# Designing a minibinder for a Chlamydomonadales glutaredoxin domain-containing protein

Target, a glutaredoxin domain-containing protein from Chlamydomonadales: MALRQALPRQARPAQTRTLAAPALRQPVRSRQAAVRVKAVAEMSPDLKQSIDELINANKIVVFMKGTRQFPQCGFSNTVVQILNVMEVPYETVNILADDRLRSGMKEYSQWPTFPQVYINGEFFGGCDIMIETYQSGELKEQLEIALNS

Starting minibinder: SLTPAEERRGFRVFAAGRRRLVENMLRRLAAAGEDTPKVRRIRELYEEALRLVSEIEDLLENADFEDPAVRERIAEKFARILELYREIQELEEQ

Predicted starting complex, target first:
Amino acid sequence: MALRQALPRQARPAQTRTLAAPALRQPVRSRQAAVRVKAVAEMSPDLKQSIDELINANKIVVFMKGTRQFPQCGFSNTVVQILNVMEVPYETVNILADDRLRSGMKEYSQWPTFPQVYINGEFFGGCDIMIETYQSGELKEQLEIALNS
Amino acid sequence: SLTPAEERRGFRVFAAGRRRLVENMLRRLAAAGEDTPKVRRIRELYEEALRLVSEIEDLLENADFEDPAVRERIAEKFARILELYREIQELEEQ
Repeated sequence: MALRQALPRQARPAQTRTLAAPALRQPVRSRQAAVRVKAVAEMSPDLKQSIDELINANKIVVFMKGTRQFPQCGFSNTVVQILNVMEVPYETVNILADDRLRSGMKEYSQWPTFPQVYINGEFFGGCDIMIETYQSGELKEQLEIALNS
Repeated sequence: SLTPAEERRGFRVFAAGRRRLVENMLRRLAAAGEDTPKVRRIRELYEEALRLVSEIEDLLENADFEDPAVRERIAEKFARILELYREIQELEEQ
């Protein structure tokens, strides 16, 4: 919020956030062997379907550590504060309540950290992108489009 | 883009939310009663974040928000809090 960011848009699927974005970077790298074994173990078709349904049934969904009332990390807290200031309806999912969900969302989004924000069924970004687009006004435009579609 | 009034209100909301988060996490650390070097370091980082929140609140209440230098000082303190969150996250992942 107080931090200005330059261009968050193309960084959503990639990683390599570093600086003013506190480098919520755990490189989105999975070990090859683990990937072979785990693509089967980490993301069940039922879990994927549940995630698909949730993010498509709600305009704005935040996968976060903790709940909107009691966030459990500063980054998750920052995202919900931005949404609260913007006075838009949103849903939250506490990924600390379900280890399968936590692991699955990393694969689903191809992004290793939380929070993860979905707008109109598409991954929008994490804390850094939310700060940057809030400050630039881009977030307001994106949310107006989503809520009016 | 945000008007000055919208920006100041946002900063107040952001500071208040950070205060609530940090106070809750400190309370949880105290209730858990664990006293390892890692937990002590995390507590220290949250305590520093709380001090920074108080400094931001003071600037918002007592300084001239129209002064760009005041806004810059507030922004620097928010940035420092984000750095503290990053250090906490790294410790929790060890």

Every structure here is computed, and every binding outcome is inferred from those models rather than measured.

## Helix 1 and its partners on helix 3

Trial 1. Binder L21, in helix 1, rests against target P71, Q72, C73 and N77. What does L21V do?

Prediction: Binding is far weaker than for the parent sequence, which is still the starting design. The model cannot place the binder with confidence. Valine is shorter and branches next to the backbone, so it probably cannot reach across this patch.

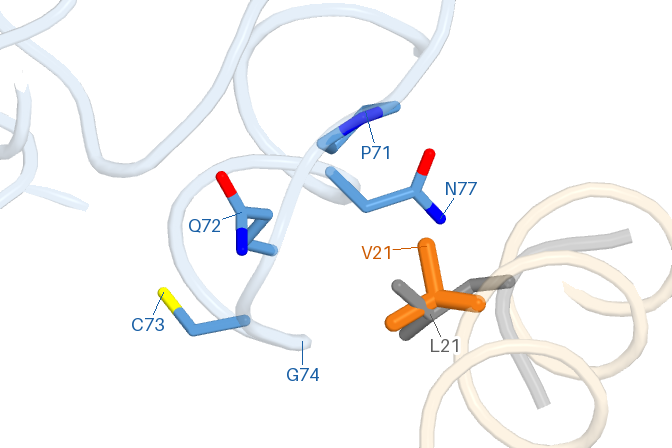
L21V near target P71, Q72, C73, G74 and N77, with the old side chain gray, the new one orange and target residues blue. In every panel, a dashed line is a polar contact in that particular model; only those that persist from model to model count as bonds in the text.

Trial 2. Binder F14, in helix 1, lies against target Q81, I82, V85 and Y134, while E76, in helix 3, has no lasting contact. How does F14L+E76R fare?

Prediction: The pair underperforms in silico. L14 loses target Y134, and R76 finds no partner. The binder shifts: its F11 and A75 leave target A2, its L82 meets I131, and its R86 meets F75 and forms a salt bridge with D128. These new contacts apparently do not make up for the losses.

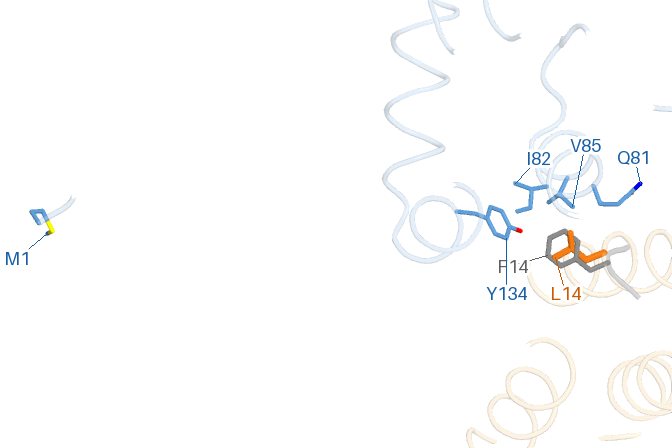
F14L with target M1, Q81, I82, V85 and Y134.

Trial 3. What happens with F14L alone, which removes the ring touching target Q81, I82, V85 and Y134?

Prediction: Computed affinity decreases. Leucine again keeps all of these but Y134. The binder moves, losing contacts with target A2 and F75, although its R9 gains a salt bridge to target E87. In this parent sequence, the ring's reach toward Y134 may help hold the binder in place.

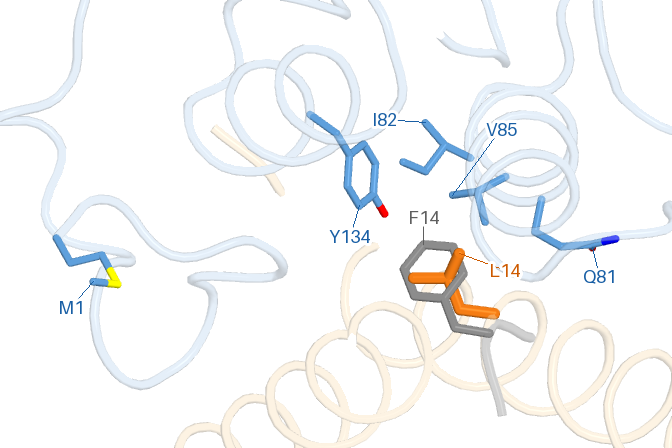
F14L beside target M1, Q81, I82, V85 and Y134.

Trial 4. Binder A79, in helix 3, has no regular contact with the target. What if it changes along with that same ring, in F14L+A79R?

Prediction: The combination is computed to be unfavorable. R79 stays unengaged, L14 misses target Y134, and the binder shifts. F14L alone could account for the outcome.

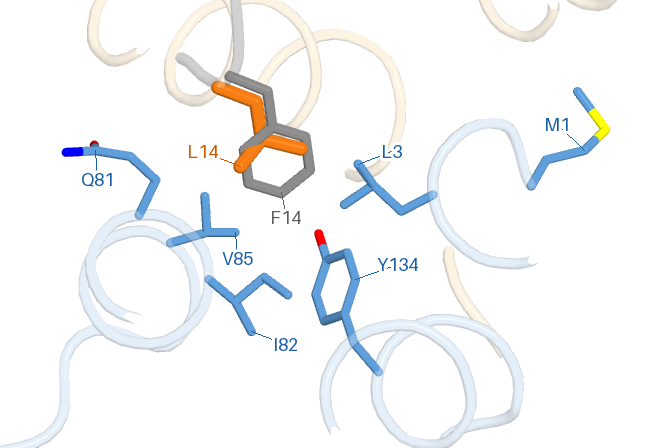
F14L among target M1, L3, Q81, I82, V85 and Y134.

Trial 5. In helix 1, binder F11 touches target A2, and F14 covers the patch around target I82 and V85. What is the effect of F11I+F14Q?

Prediction: Modelled affinity decreases sharply. I11 loses its contact, Q14 only grazes the patch, and the repositioned helix 3 gives up contacts with target A2 and F75. A polar amide is probably a poor cover for this largely nonpolar surface, though the two edits are not separated.

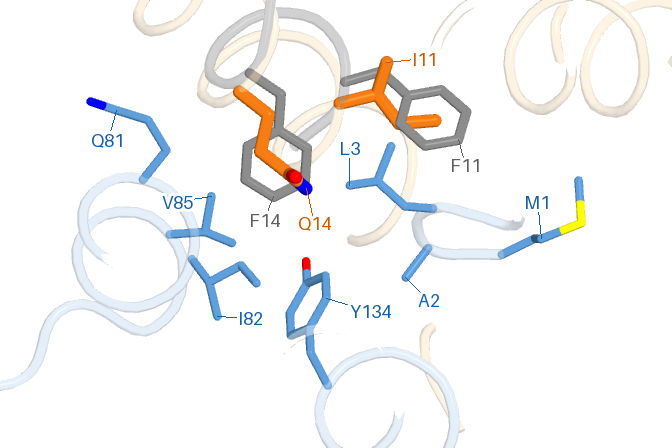
F11I+F14Q with target M1, A2, L3, Q81, I82, V85 and Y134.

Trial 6. Binder F11 leans on target A2, whereas E93, in helix 3, has no steady partner. How does F11M+E93R compare?

Prediction: It is deleterious in the model. Neither new side chain holds a target contact, though binder R86 settles on target F75. Losing the ring against A2 may matter, but the charge reversal at 93 could also contribute.

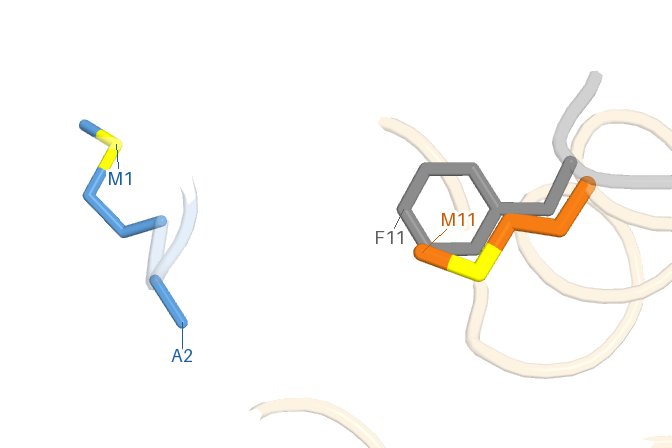
F11M near target M1 and A2.

Trial 7. L21V+E93V alters both the binder leucine on target P71, Q72, C73 and N77 and that unengaged glutamate. What follows?

Prediction: Computed binding is much weaker, and no reliable arrangement of the complex emerges. This matches L21V alone, so valine at 21 is a sufficient explanation.

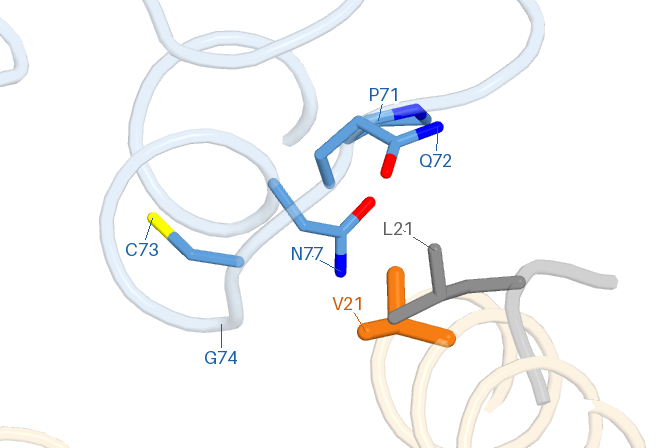
L21V against target P71, Q72, C73, G74 and N77.

## The edges of the interface

Trial 8. Binder R86, in helix 3, just brushes target F75. What does R86I bring?

Prediction: The edit underperforms in silico. Isoleucine does pack against F75, but the binder shifts, and its F11 and A75 lose target A2. A local nonpolar contact seems to come at the expense of the wider fit.

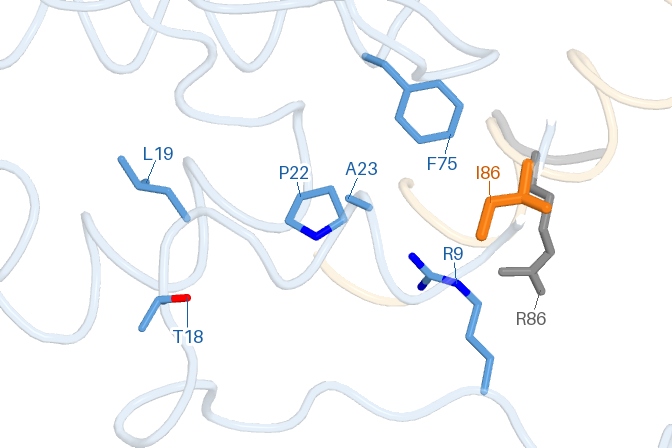
R86I with target R9, T18, L19, P22, A23 and F75.

Trial 9. Binder R28, in helix 1, makes only glancing contact with target Q72. How does R28Q fare?

Prediction: Computed affinity increases, and R28Q joins the parent sequence. Q28 hydrogen-bonds to target Q72, although binder A75 loses target A2. The shorter, neutral side chain may suit this polar edge, since two amides can each donate and accept hydrogen bonds.

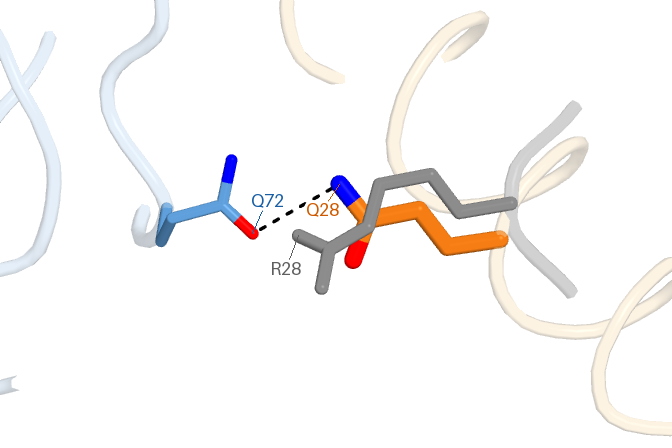
R28Q beside target Q72.

Trial 10. Binder V13, in helix 1, sits against target V85. What happens with V13T?

Prediction: The edit is neutral in the model and is not kept. T13 gives up the packing on V85 and shows a backbone hydrogen bond to target Q81. Threonine has nearly the shape of valine, which may explain the tolerance.

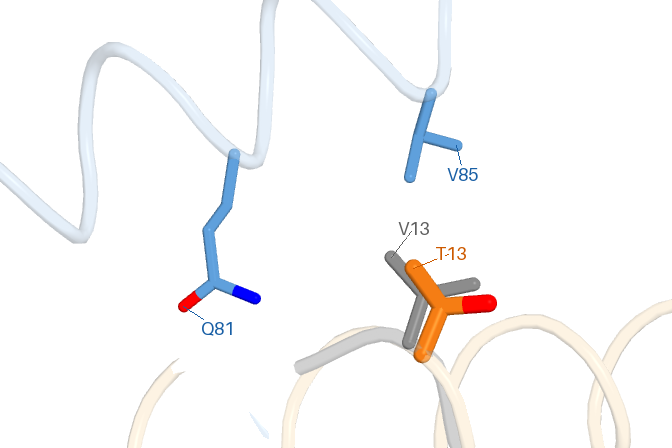
V13T with target Q81 and V85.

## The middle of helix 1 and the N-terminal loop

Trial 11. In the current parent sequence, binder L21 touches target P71, C73, G74 and N77. What does L21Q do?

Prediction: Modelled binding is far weaker. Q21 keeps only P71 and N77, and binder G17 loses its backbone hydrogen bond to target N77. Binder L2 gains target Y134 and binder R9 bonds to the backbone of target V85, apparently without compensating. Taken with valine, this suggests that position 21 needs nonpolar bulk as well as length.

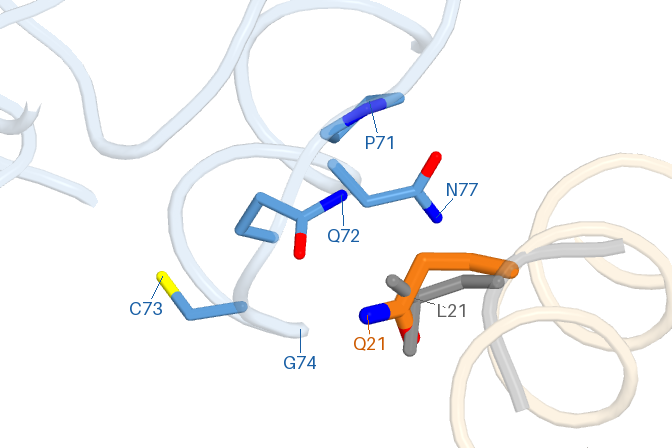
L21Q near target P71, Q72, C73, G74 and N77.

Trial 12. Binder F14 now contacts target L3, Q81, I82, V85 and Y134, while L21 covers P71, C73, G74 and N77. What comes of exchanging their side chains with F14L+L21F?

Prediction: The pair outperforms the parent sequence in silico, and both edits are carried forward. F21 adds target Q72 to leucine's contacts, while L14 keeps Q81, I82 and V85. As the binder shifts, its L2 meets target Y134, its G17 loses the bond to N77, and its M25 leaves Q72.

A broad ring plausibly suits the proline, cysteine and glycine under position 21. F14L alone was unfavorable in an earlier parent sequence, but L21F is never tried alone, so the gain belongs to the pair.

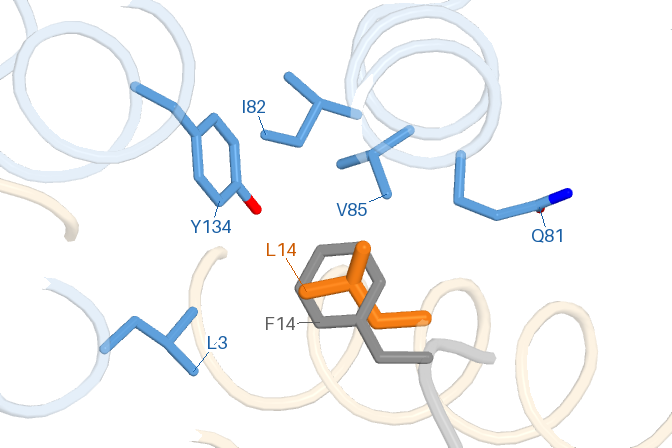
F14L with target L3, Q81, I82, V85 and Y134.

Trial 13. Binder L2, in the N-terminal loop, rests on target Y134, and binder R18, in helix 1, hydrogen-bonds to target T78. How does L2Y+R18D compare?

Prediction: Computed binding is stronger, and both edits enter the parent sequence. The binder shifts again. Y2 packs against target Y134 and hydrogen-bonds to its backbone, while D18 bonds to target N77. Tyrosine offers both a ring and a hydroxyl, and aspartate can accept a bond from an asparagine amide. Either edit or both could explain the gain.

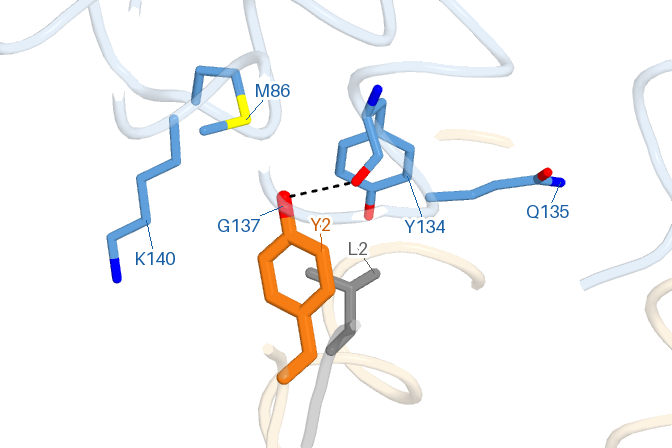
L2Y among target M86, Y134, Q135, G137 and K140.

## Helix 3 and the flanking positions

Trial 14. Binder Q28 by now only skims target Q72, and E90, in helix 3, has no steady partner. What does Q28S+E90I change?

Prediction: Computed affinity is essentially unchanged, and the parent sequence stays. Neither new residue holds a target contact. With the earlier bond to Q72 already faded, there is probably little to lose.

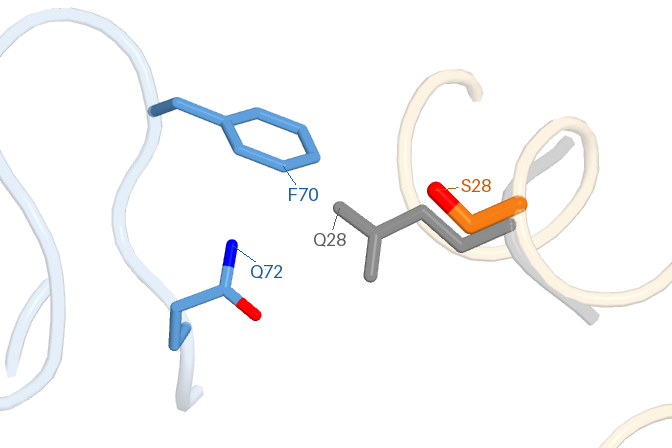
Q28S near target F70 and Q72.

Trial 15. Binder Y2 packs and hydrogen-bonds at target Y134, while L82, in helix 3, touches target A6, L7, F75, T78 and I131. What is the effect of Y2N+L82V?

Prediction: The pair is neutral in silico and is not adopted. N2 merely grazes target K140, V82 keeps only L7 and I131, and binder R86 gains target F75. The contacts do not explain why such losses cost so little, and they caution against treating Y2 as essential.

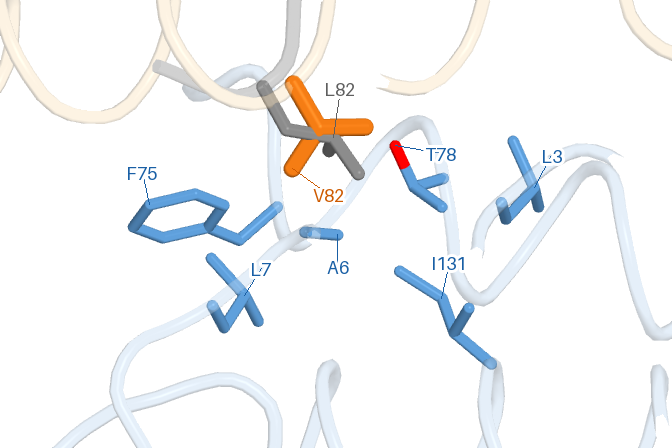
L82V with target L3, A6, L7, F75, T78 and I131.

Trial 16. Binder R20, in helix 1, lightly touches target Q81, and F78, in helix 3, packs against target L3. How does R20F+F78L fare?

Prediction: Modelled binding is about the same, so neither edit is kept. F20 meets target F70, L78 retains target L3, and binder A79 also reaches L3. Added nonpolar contact at these margins seems to bring little.

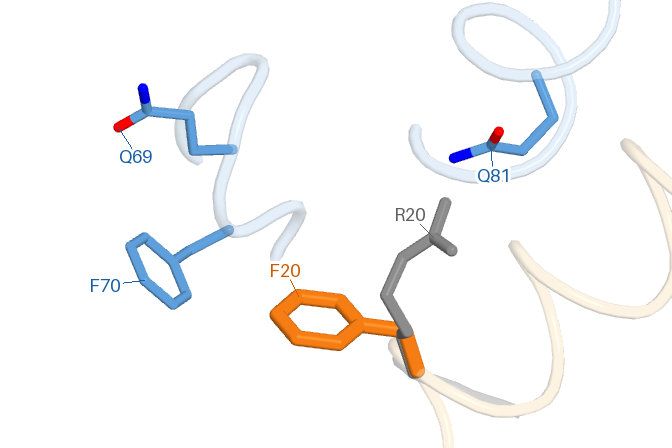
R20F beside target Q69, F70 and Q81.

## The whole interface

The best design comes from trial 13 and carries L2Y+F14L+R18D+L21F+R28Q. Its predicted binding is far stronger than that of the starting design, and its interface is modelled with confidence.

Final sequence: SYTPAEERRGFRVLAAGDRRFVENMLRQLAAAGEDTPKVRRIRELYEEALRLVSEIEDLLENADFEDPAVRERIAEKFARILELYREIQELEEQ

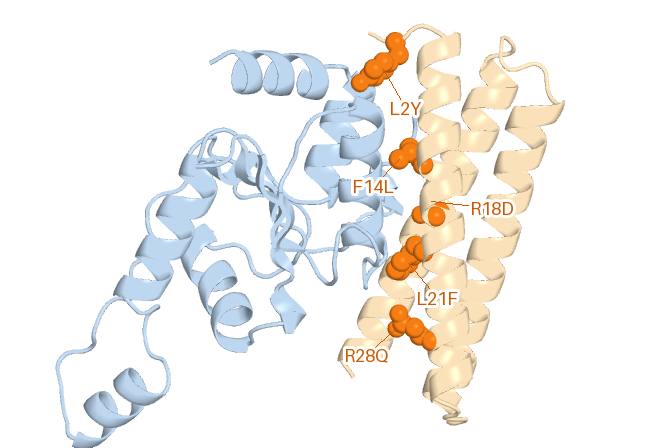
The final complex, with the target pale blue, the binder pale orange and side chains that differ from the start as orange spheres.

What does this target want from a binder? The predictions favor a large nonpolar side chain at binder position 21, spread over target P71 to G74 and N77. They also favor a nonpolar residue at 14, against target Q81, I82 and V85: phenylalanine when 21 is leucine, with leucine serving well alongside F21.

Around this core, the best model has binder D18 hydrogen-bonded to target N77, Y2 on target Y134, and R9 in a salt bridge with target E87, though none is tested singly. Helix 3 covers target F75 with L82, Y85 and Q89. At 28, glutamine is favored over arginine, and serine appears tolerable later.

The predictions argue most strongly against valine or glutamine at 21, and against glutamine at 14 paired with isoleucine at 11. They also disfavor isoleucine at 86, and show no benefit from the variants that add arginine at positions lacking a target partner.